Target, a putative guanine nucleotide exchange factor from fleas (Pulicidae): MSDTEEVQPLAKTNDASVLCTFCKSIFLQPRMAGGFVTNPTELPLMVQKFTEDTVIEQEYLRHFWSVNTLYDFENMGFTNTVRGIKYLVCADCEMGPVGYYDLSTKIAYIALKRIADN

Starting design, a 63-residue minibinder: QLSLAERFARRYGYDLRSFRELIAEFRRENGLPPPKSGLKGDRVSSMSRAERKAFYEWLFARD

The two are predicted to dock like this:
């Protein structure tokens, strides 16, 4: 196994606009993400299939764009702080969570599976 | 029935008011004029970068 395969560069930024999957509004213009992160994180599903109010279906997500400056987002909403993070939601249609903001590092993470591109 | 986003917000305490209402409150508290008209004019996506910075700083300070 060669060392070069284990350290191949990953995409550092989004090549296309990052869009809300529901209303198609723009979260980020091309190349505005600060980096690509692989870190398994549990987030609730944006659309729940169960009717019981006490059941919140979760999904592990692995791949995120990181954003170091929050006002680089064009249409992001934020929840109140919950256990050191804020959840990201679309500011127009309010669907989410599409990601989270870590108050300790001041870096936002938007999940690649929770967005669209054009 | 509440959407998951609404249930999640209530459980973890984020503001259930629409962002249009939050922007309007921000403008009133900071003595800013209302937008020209309509729902489209009172959205985060309609703000300049400087306006977004001010709005997010205001929003985070209320937490």
């Amino acid at each position: 196994m060669s060392d070069t395969e284990e350290v191949q560069p990953l995409a550092k930024t989004n090549d296309a606009s990052v869009l809300c999957t529901f209303c198609k509004s723009i979260f980020l213009q091309p190349r505005m993400a600060g980096g690509f992160v692989t870190n398994p994180t549990e987030l609730p599903l944006m659309v729940q299939k169960f009717t019981e109010d006490t059941v919140i279906e979760q999904e592990y997500l692995r791949h995120f764009w990181s954003v170091n400056t929050l006002y680089d987002f064009e249409n992001m909403g934020f929840t109140n702080t919950v256990r050191g993070i804020k959840y990201l939601v679309c500011a127009d249609c309010e669907m989410g969570p599409v990601g989270y903001y870590d108050l300790s590092t001041k870096i936002a993470y938007i999940a690649l599976k929770r967005i669209a591109d054009n | 029935q509440l959407s998951l986003a609404e249930r999640f917000a209530r459980r973890y305490g984020y503001d259930l008011r629409s962002f249009r209402e939050l922007i309007a409150e921000f403008r009133r508290e900071n003595g800013l004029p209302p937008p020209k008209s309509g729902l489209k004019g009172d959205r985060v996506s309609s703000m300049s970068r400087a306006e977004r910075k001010a709005f997010y700083e205001w929003l985070f300070a209320r937490d």

The site centred on the target's helical Leu70 and Tyr71, the strands carrying Phe78, Tyr87 and Val89, and the surrounding loops. The binder's third helix laid Tyr56 and Phe60 against target Leu70 and Phe78, its second helix set Phe19 on target Val89, and its first helix reached target Pro44, Val82 and Tyr87. All structures and binding effects here were computed, not measured. Each mutant was compared with its parent, the best design at that point.

Binder aspartate 15 to histidine and phenylalanine 60 to tryptophan weakened the predicted interaction. Asp15 had only grazed target Asn80, whereas Phe60 had nestled among target Leu70, Phe78, Lys86 and Tyr101. The larger indole may not have fitted there, but the mutant gave no reliable structure to check.

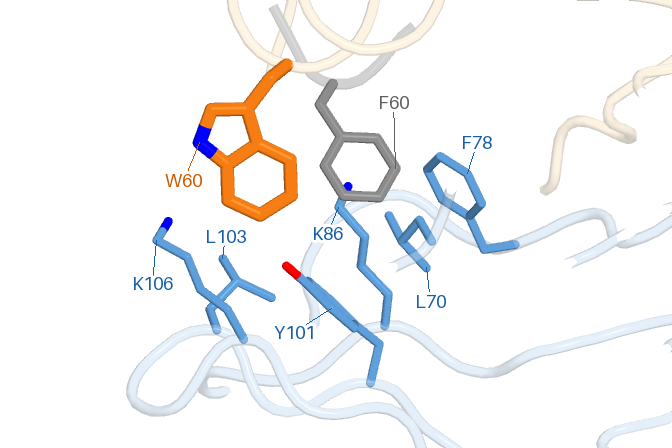
Phenylalanine 60 to tryptophan, with the old side chain gray, the new one orange, and target residues including Leu70, Phe78 and Tyr101 blue. The close-ups each come from a single predicted structure, whose polar contacts are dashed; a bond that most other predictions lack is treated as absent in the text.

Arginine 7 to leucine, phenylalanine 19 to threonine and lysine 53 to phenylalanine were together predicted to be detrimental. Binder Thr19 kept the backbone hydrogen bond to target Glu94 but no longer covered Gly77 and Val89. That lost burial plausibly outweighed the new contacts of binder Leu7 with target Gln48 and Ile56. Position 53 still touched target Tyr71.

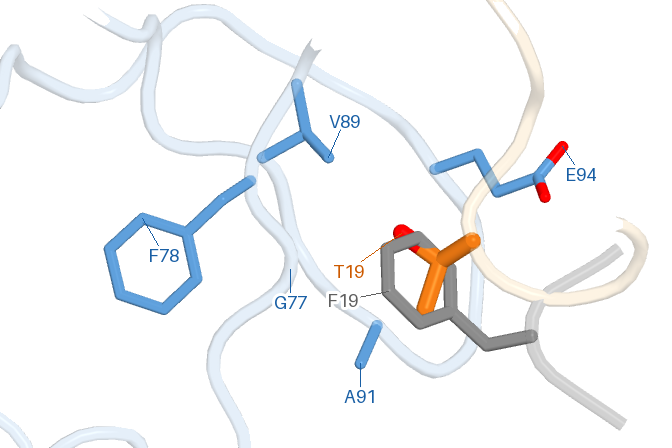
Phenylalanine 19 to threonine, beside target Gly77, Val89, Ala91 and Glu94.

Arginine 7 to phenylalanine with tyrosine 12 to glutamine was about neutral for computed affinity. Binder Arg7 had only skimmed the target loop around Phe50, and Tyr12 had rested on target Val82. Neither replacement made a lasting contact, suggesting that these positions contributed little in this parent.

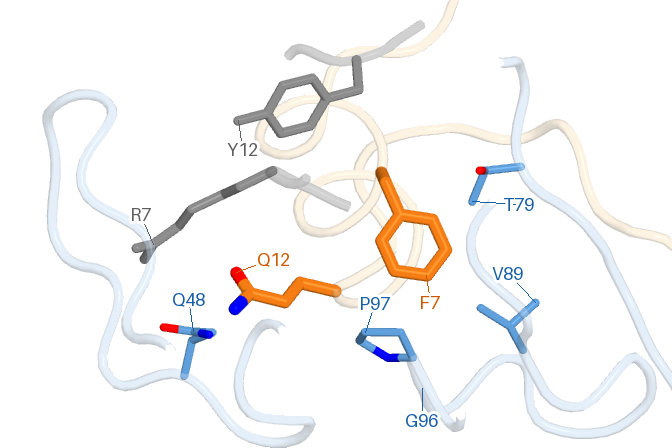
Arginine 7 to phenylalanine and tyrosine 12 to glutamine, the old binder overlaid on the new pose, with target Gln48, Thr79 and Pro97.

With phenylalanine 8 to methionine and lysine 53 to tryptophan, the design was predicted to bind worse than the parent. Binder Phe8 had lain against target Pro44 and Tyr87, and binder Lys53 against target Tyr71. The mutant could not be placed with confidence, leaving the cause unresolved.

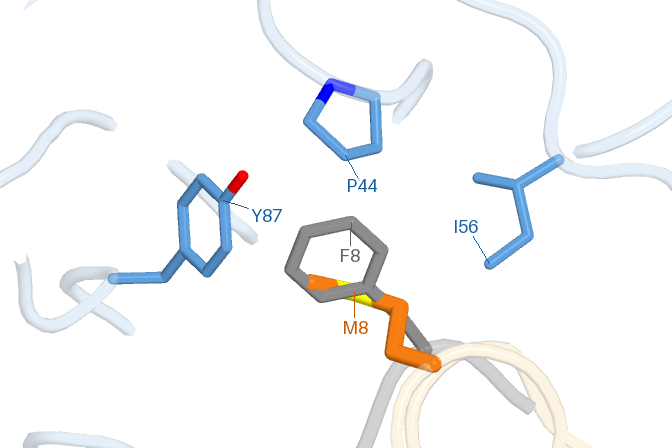
Phenylalanine 8 to methionine, near target Pro44, Ile56 and Tyr87.

The modelled effect of phenylalanine 8 to tyrosine and arginine 43 to threonine was to weaken binding. Binder Tyr8 added a hydrogen bond to target Tyr87, and binder Arg10 paired with target Asp53. However, the short, neutral threonine gave up the salt bridge to target Asp92, which may have mattered more.

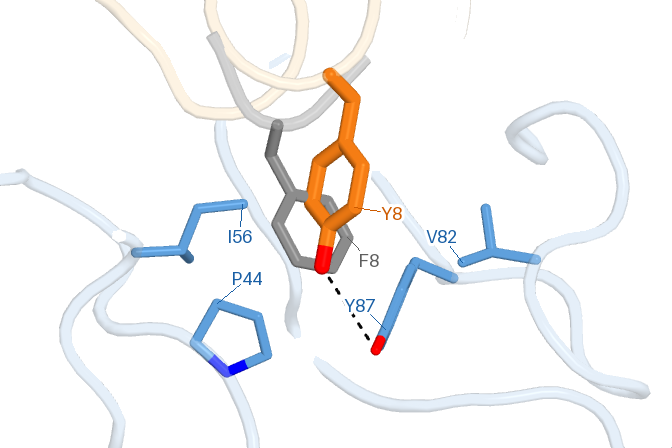
Phenylalanine 8 to tyrosine, among target Pro44, Ile56, Val82 and Tyr87.

In the mutant combining lysine 53 to arginine and tyrosine 56 to glutamate, the predicted interaction was greatly weakened. Binder Tyr56 had covered target Leu70, Tyr71 and Phe78 while hydrogen bonding to the Met76 backbone. No dependable pose emerged, but a carboxylate on this hydrophobic patch seemed a likelier cause than the conservative change at 53.

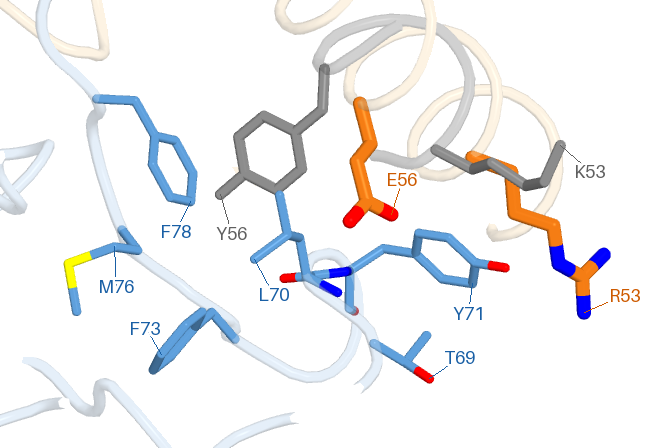
Tyrosine 56 to glutamate and lysine 53 to arginine, overlaid on the parent's pose, with target Leu70, Tyr71 and Phe78.

For arginine 49 to proline, arginine 52 to histidine and phenylalanine 60 to methionine, the computed verdict was detrimental. Binder Arg49 had formed a salt bridge with target Asp72, and binder Arg52 had bonded to the target backbone at Tyr71 and Phe73. Losing these, removing the ring at 60 or straining the helix with proline could each have hurt; the mutant's placement was uncertain.

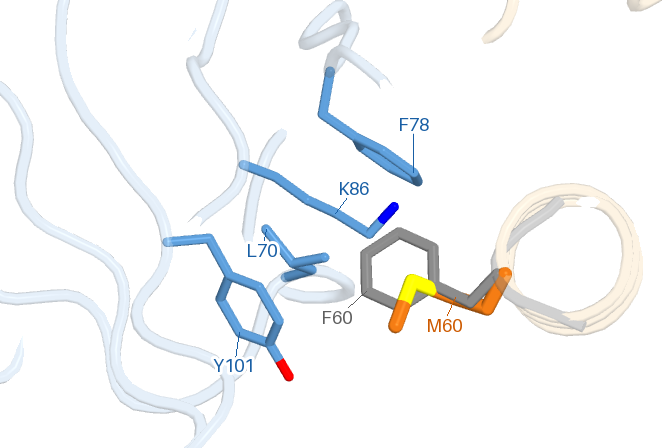
Phenylalanine 60 to methionine, with target Leu70, Phe78, Lys86 and Tyr101.

Arginine 7 to glutamate, arginine 17 to proline and lysine 53 to glutamate were together roughly neutral for predicted affinity. The pose shifted, rearranging the first helix's contacts and setting binder Glu7 on target Phe50, while position 17 stayed peripheral. Binder Glu53 still leaned on target Tyr71, so that contact apparently needed no positive charge.

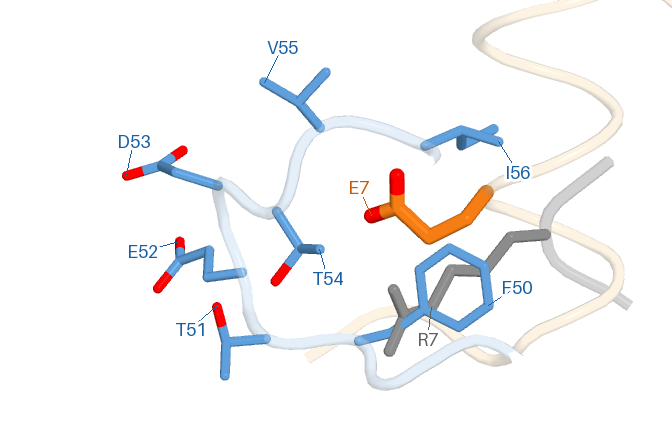
Arginine 7 to glutamate, beside the target loop from Phe50 to Ile56.

The mutant with tyrosine 14 to lysine and serine 45 to alanine was predicted to bind better and became the parent. Binder Lys14 kept contact with target Thr79 but let go of Asn80, and binder Ala45 preserved the backbone hydrogen bond to target Glu74. Elsewhere, binder Gln1, Arg7 and Phe8 picked up target Thr51, Ile56 and Pro97, respectively. The mutated residues' own contacts did not explain the gain.

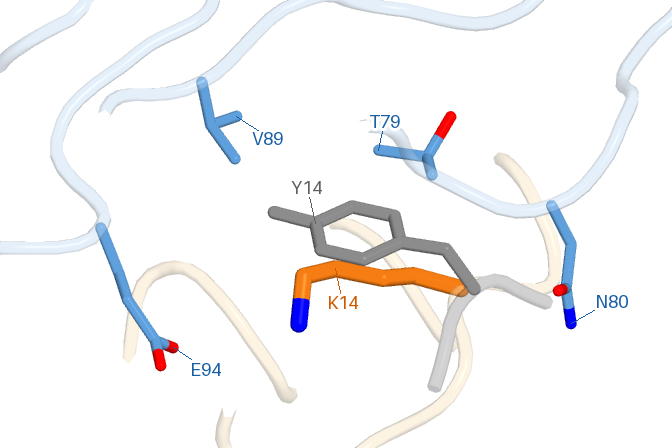
Tyrosine 14 to lysine, near target Thr79 and Asn80.

Arginine 49 to lysine with tyrosine 56 to leucine sharply weakened modelled binding, and no trustworthy pose remained. Lysine retained the charge that had faced target Asp72, but leucine lacked both the broad ring and the hydroxyl for the target's Met76 backbone. Hydrophobicity alone was probably insufficient at 56.

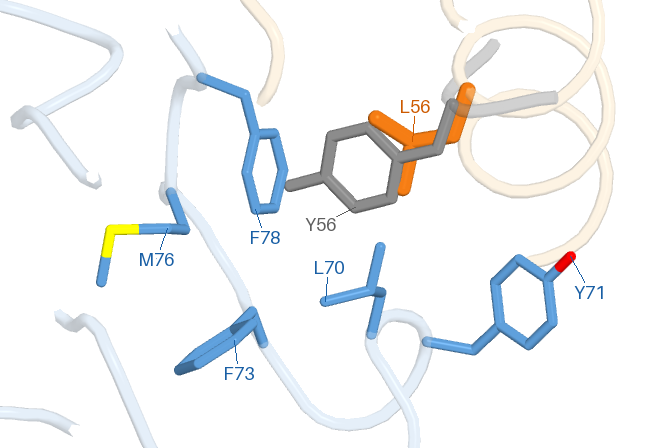
Tyrosine 56 to leucine, with target Leu70, Tyr71, Met76 and Phe78.

With arginine 49 to tyrosine and arginine 52 to asparagine, the computed interaction was much weaker. The complex could not be modelled reliably, but tyrosine could not replace the salt bridge to target Asp72, and asparagine was probably too short to reach the target backbone at Tyr71 and Phe73.

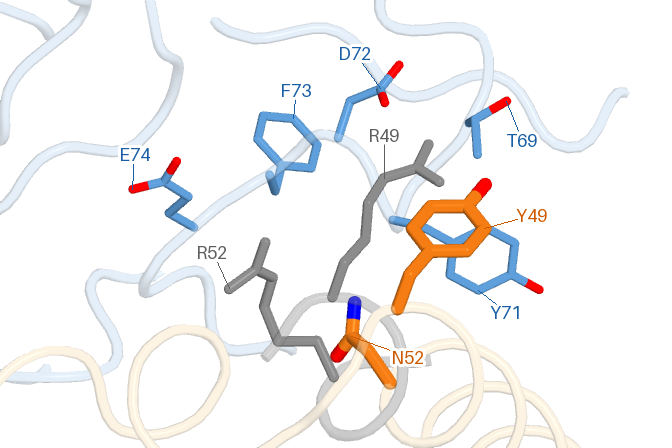
Arginine 52 to asparagine and arginine 49 to tyrosine, beside target Tyr71 through Glu74.

Arginine 7 to glutamate with phenylalanine 60 to arginine was predicted to be severely detrimental. Glutamate at 7 had appeared in a neutral mutant, although in this parent binder Arg7 touched target Gln48 and Ile56. With no credible pose to inspect, suspicion fell mainly on the new charge at 60, beside target Lys86 and the hydrophobic Leu70 and Phe78.

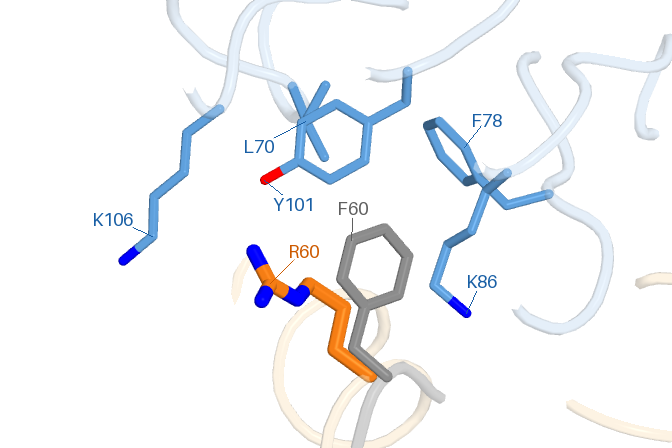
Phenylalanine 60 to arginine, overlaid on the parent's pose, with target Leu70, Phe78 and Lys86.

Phenylalanine 8 to isoleucine with tyrosine 12 to glutamine enhanced predicted affinity, and both were carried forward. Both positions left target Pro44: binder Ile8 settled on target Thr79, Asn80, Val82 and Tyr87, while binder Gln12 hydrogen bonded to target Asn80 and the Thr81 backbone. Binder Ser3 also gained a hydrogen bond to target Glu94. Smaller side chains seemingly let the first helix reseat, and the earlier neutral mutant containing Gln12 suggested that context mattered.

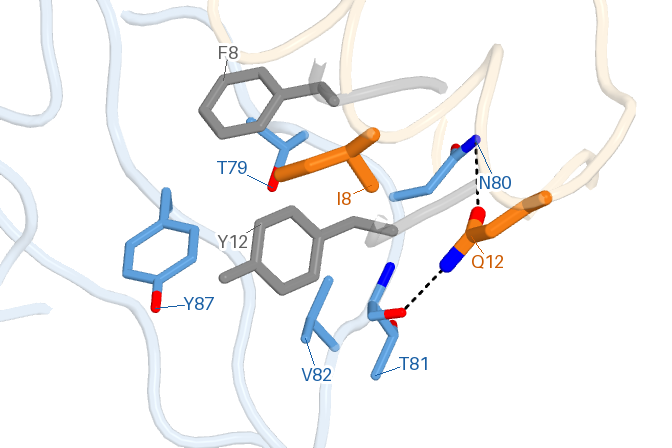
Tyrosine 12 to glutamine and phenylalanine 8 to isoleucine, the old binder overlaid on the new pose, with target Thr79 through Val82 and Tyr87.

The mutant with arginine 7 to phenylalanine, phenylalanine 19 to tryptophan and lysine 53 to glutamate was expected to bind worse than the parent. Binder Phe7 engaged target Phe50, Thr54 and Ile56, and binder Glu53 stayed on target Tyr71. The bulkier Trp19, however, lost contact with target Phe78 and the backbone hydrogen bond to Glu94, a plausible source of the decline.

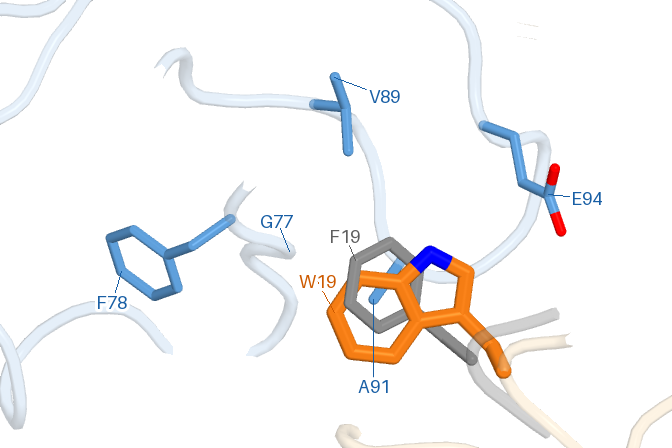
Phenylalanine 19 to tryptophan, with target Gly77, Phe78, Val89 and Glu94.

The computed effect of arginine 10 to methionine, lysine 14 to methionine and arginine 52 to lysine was weaker binding. Neither methionine held onto the target. Binder Lys52 bonded to the target backbone at Phe73 and Glu74 instead of Tyr71 and Phe73, perhaps because an amine cannot copy a guanidinium's geometry. The pose also moved, and binder Ser3 and Leu4 lost contacts.

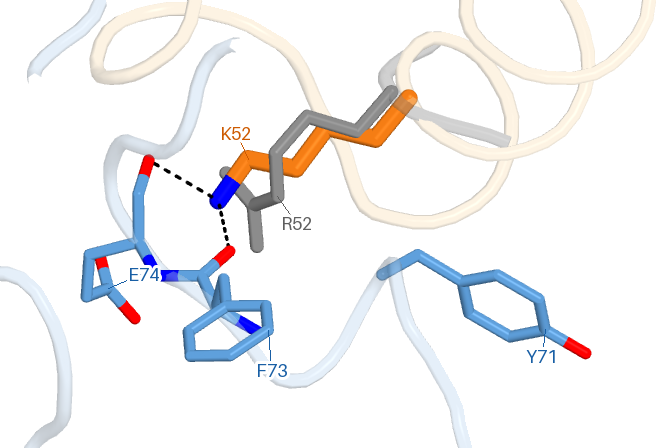
Arginine 52 to lysine, beside target Tyr71, Phe73 and Glu74.

In the mutant with alanine 9 to serine, alanine 45 to leucine and leucine 59 to glutamate, the predicted interaction was greatly weakened. Binder Ser9 took over Gln12's hydrogen bond to target Asn80, and position 59 remained marginal. Binder Leu45 lost the backbone bond to target Glu74 and only brushed Asn75, suggesting too little room for a large side chain.

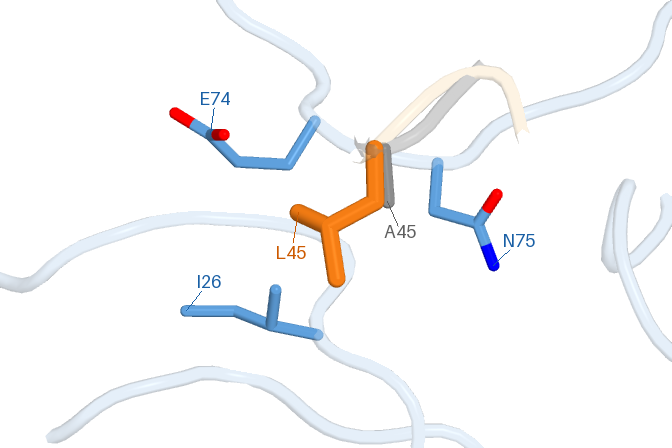
Alanine 45 to leucine, near target Ile26, Glu74 and Asn75.

For arginine 7 to phenylalanine, leucine 16 to proline and lysine 53 to glutamate, the computed verdict was beneficial, making this the parent. Binder Phe7 lay across target Phe50, Thr51, Thr54 and Ile56, and binder Leu2 paired backbones with target Phe50. The same mutations at 7 and 53 had fared worse alongside Trp19, so keeping Phe19, adding Pro16, or both made the difference. The proline had no lasting target contact but may have stiffened its loop.

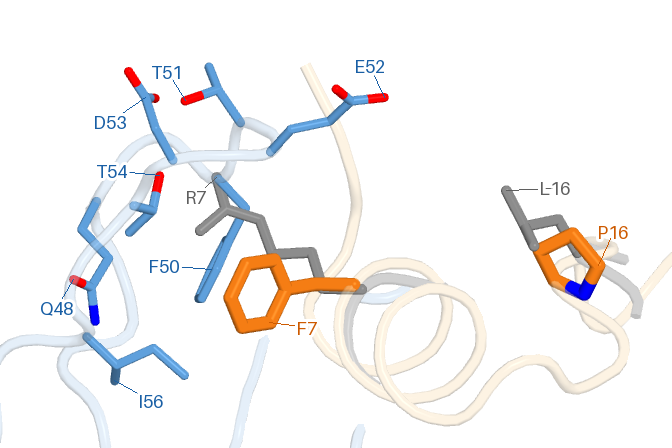
Arginine 7 to phenylalanine and leucine 16 to proline, with target Phe50, Thr51, Thr54 and Ile56.

Phenylalanine 7 to tyrosine with glutamine 12 to phenylalanine greatly reduced predicted affinity. Binder Tyr7 bonded to the target's Thr54 backbone but left Phe50 and Thr51, while binder Phe12 traded the hydrogen bond to target Thr81 for contact with Val82. Binder Leu2 and Ser3 lost their hydrogen bonds too, suggesting that the N-terminus had loosened.

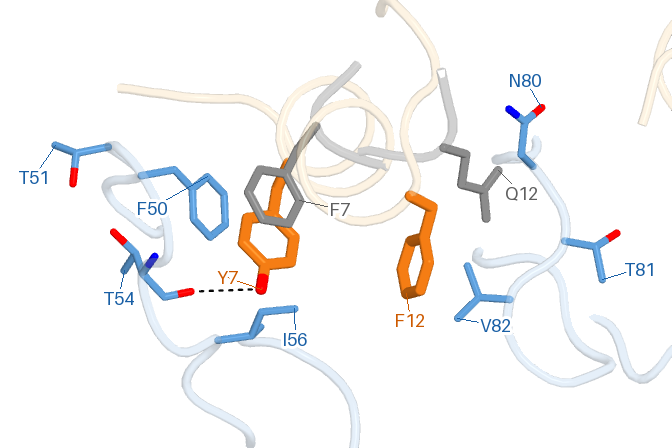
Phenylalanine 7 to tyrosine and glutamine 12 to phenylalanine, with target Phe50, Thr54, Thr81 and Val82.

The best design overall carried the new residues Phe7, Ile8, Gln12, Lys14, Pro16, Ala45 and Glu53. It was predicted to bind far better than the start, with a confidently modelled interface.

Its sequence: QLSLAEFIARRQGKDPRSFRELIAEFRRENGLPPPKSGLKGDRVASMSRAEREAFYEWLFARD

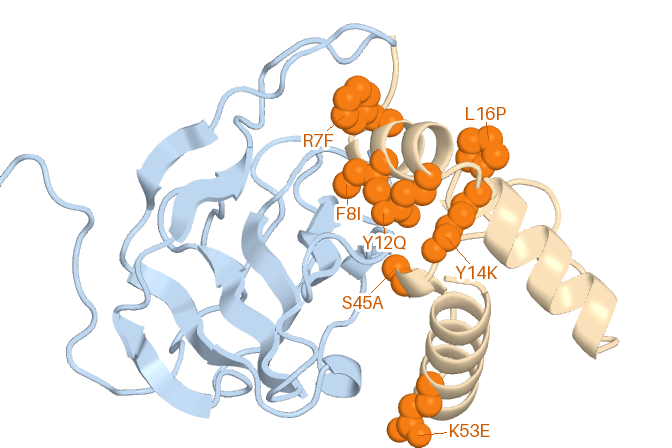
The final complex, with the target pale blue, the binder pale orange, and side chains differing from the start as orange spheres.

The predictions favored a binder that kept its central aromatics: Tyr56 over target Leu70, Tyr71 and Phe78, hydrogen bonded to the Met76 backbone; Phe60 against target Leu70, Phe78 and Tyr101; and Phe19 over target Gly77 and Val89. Around them, they favored binder arginines at 43 and 49 for target Asp92 and Asp72, another at 52 for the target's backbone, and a small residue at 45. The first helix offered room to improve, with phenylalanine at 7 for the target's Phe50 loop, a branched aliphatic at 8 for target Val82 and Tyr87, and an amide at 12 for target Thr81. Binder position 53 tolerated either charge.

Because mutations always came in groups, these assignments remained inferences. On that footing, the predictions argued against charging or resizing the central aromatics, replacing those arginines, adding bulk at 45, or pairing tyrosine at 7 with phenylalanine at 12.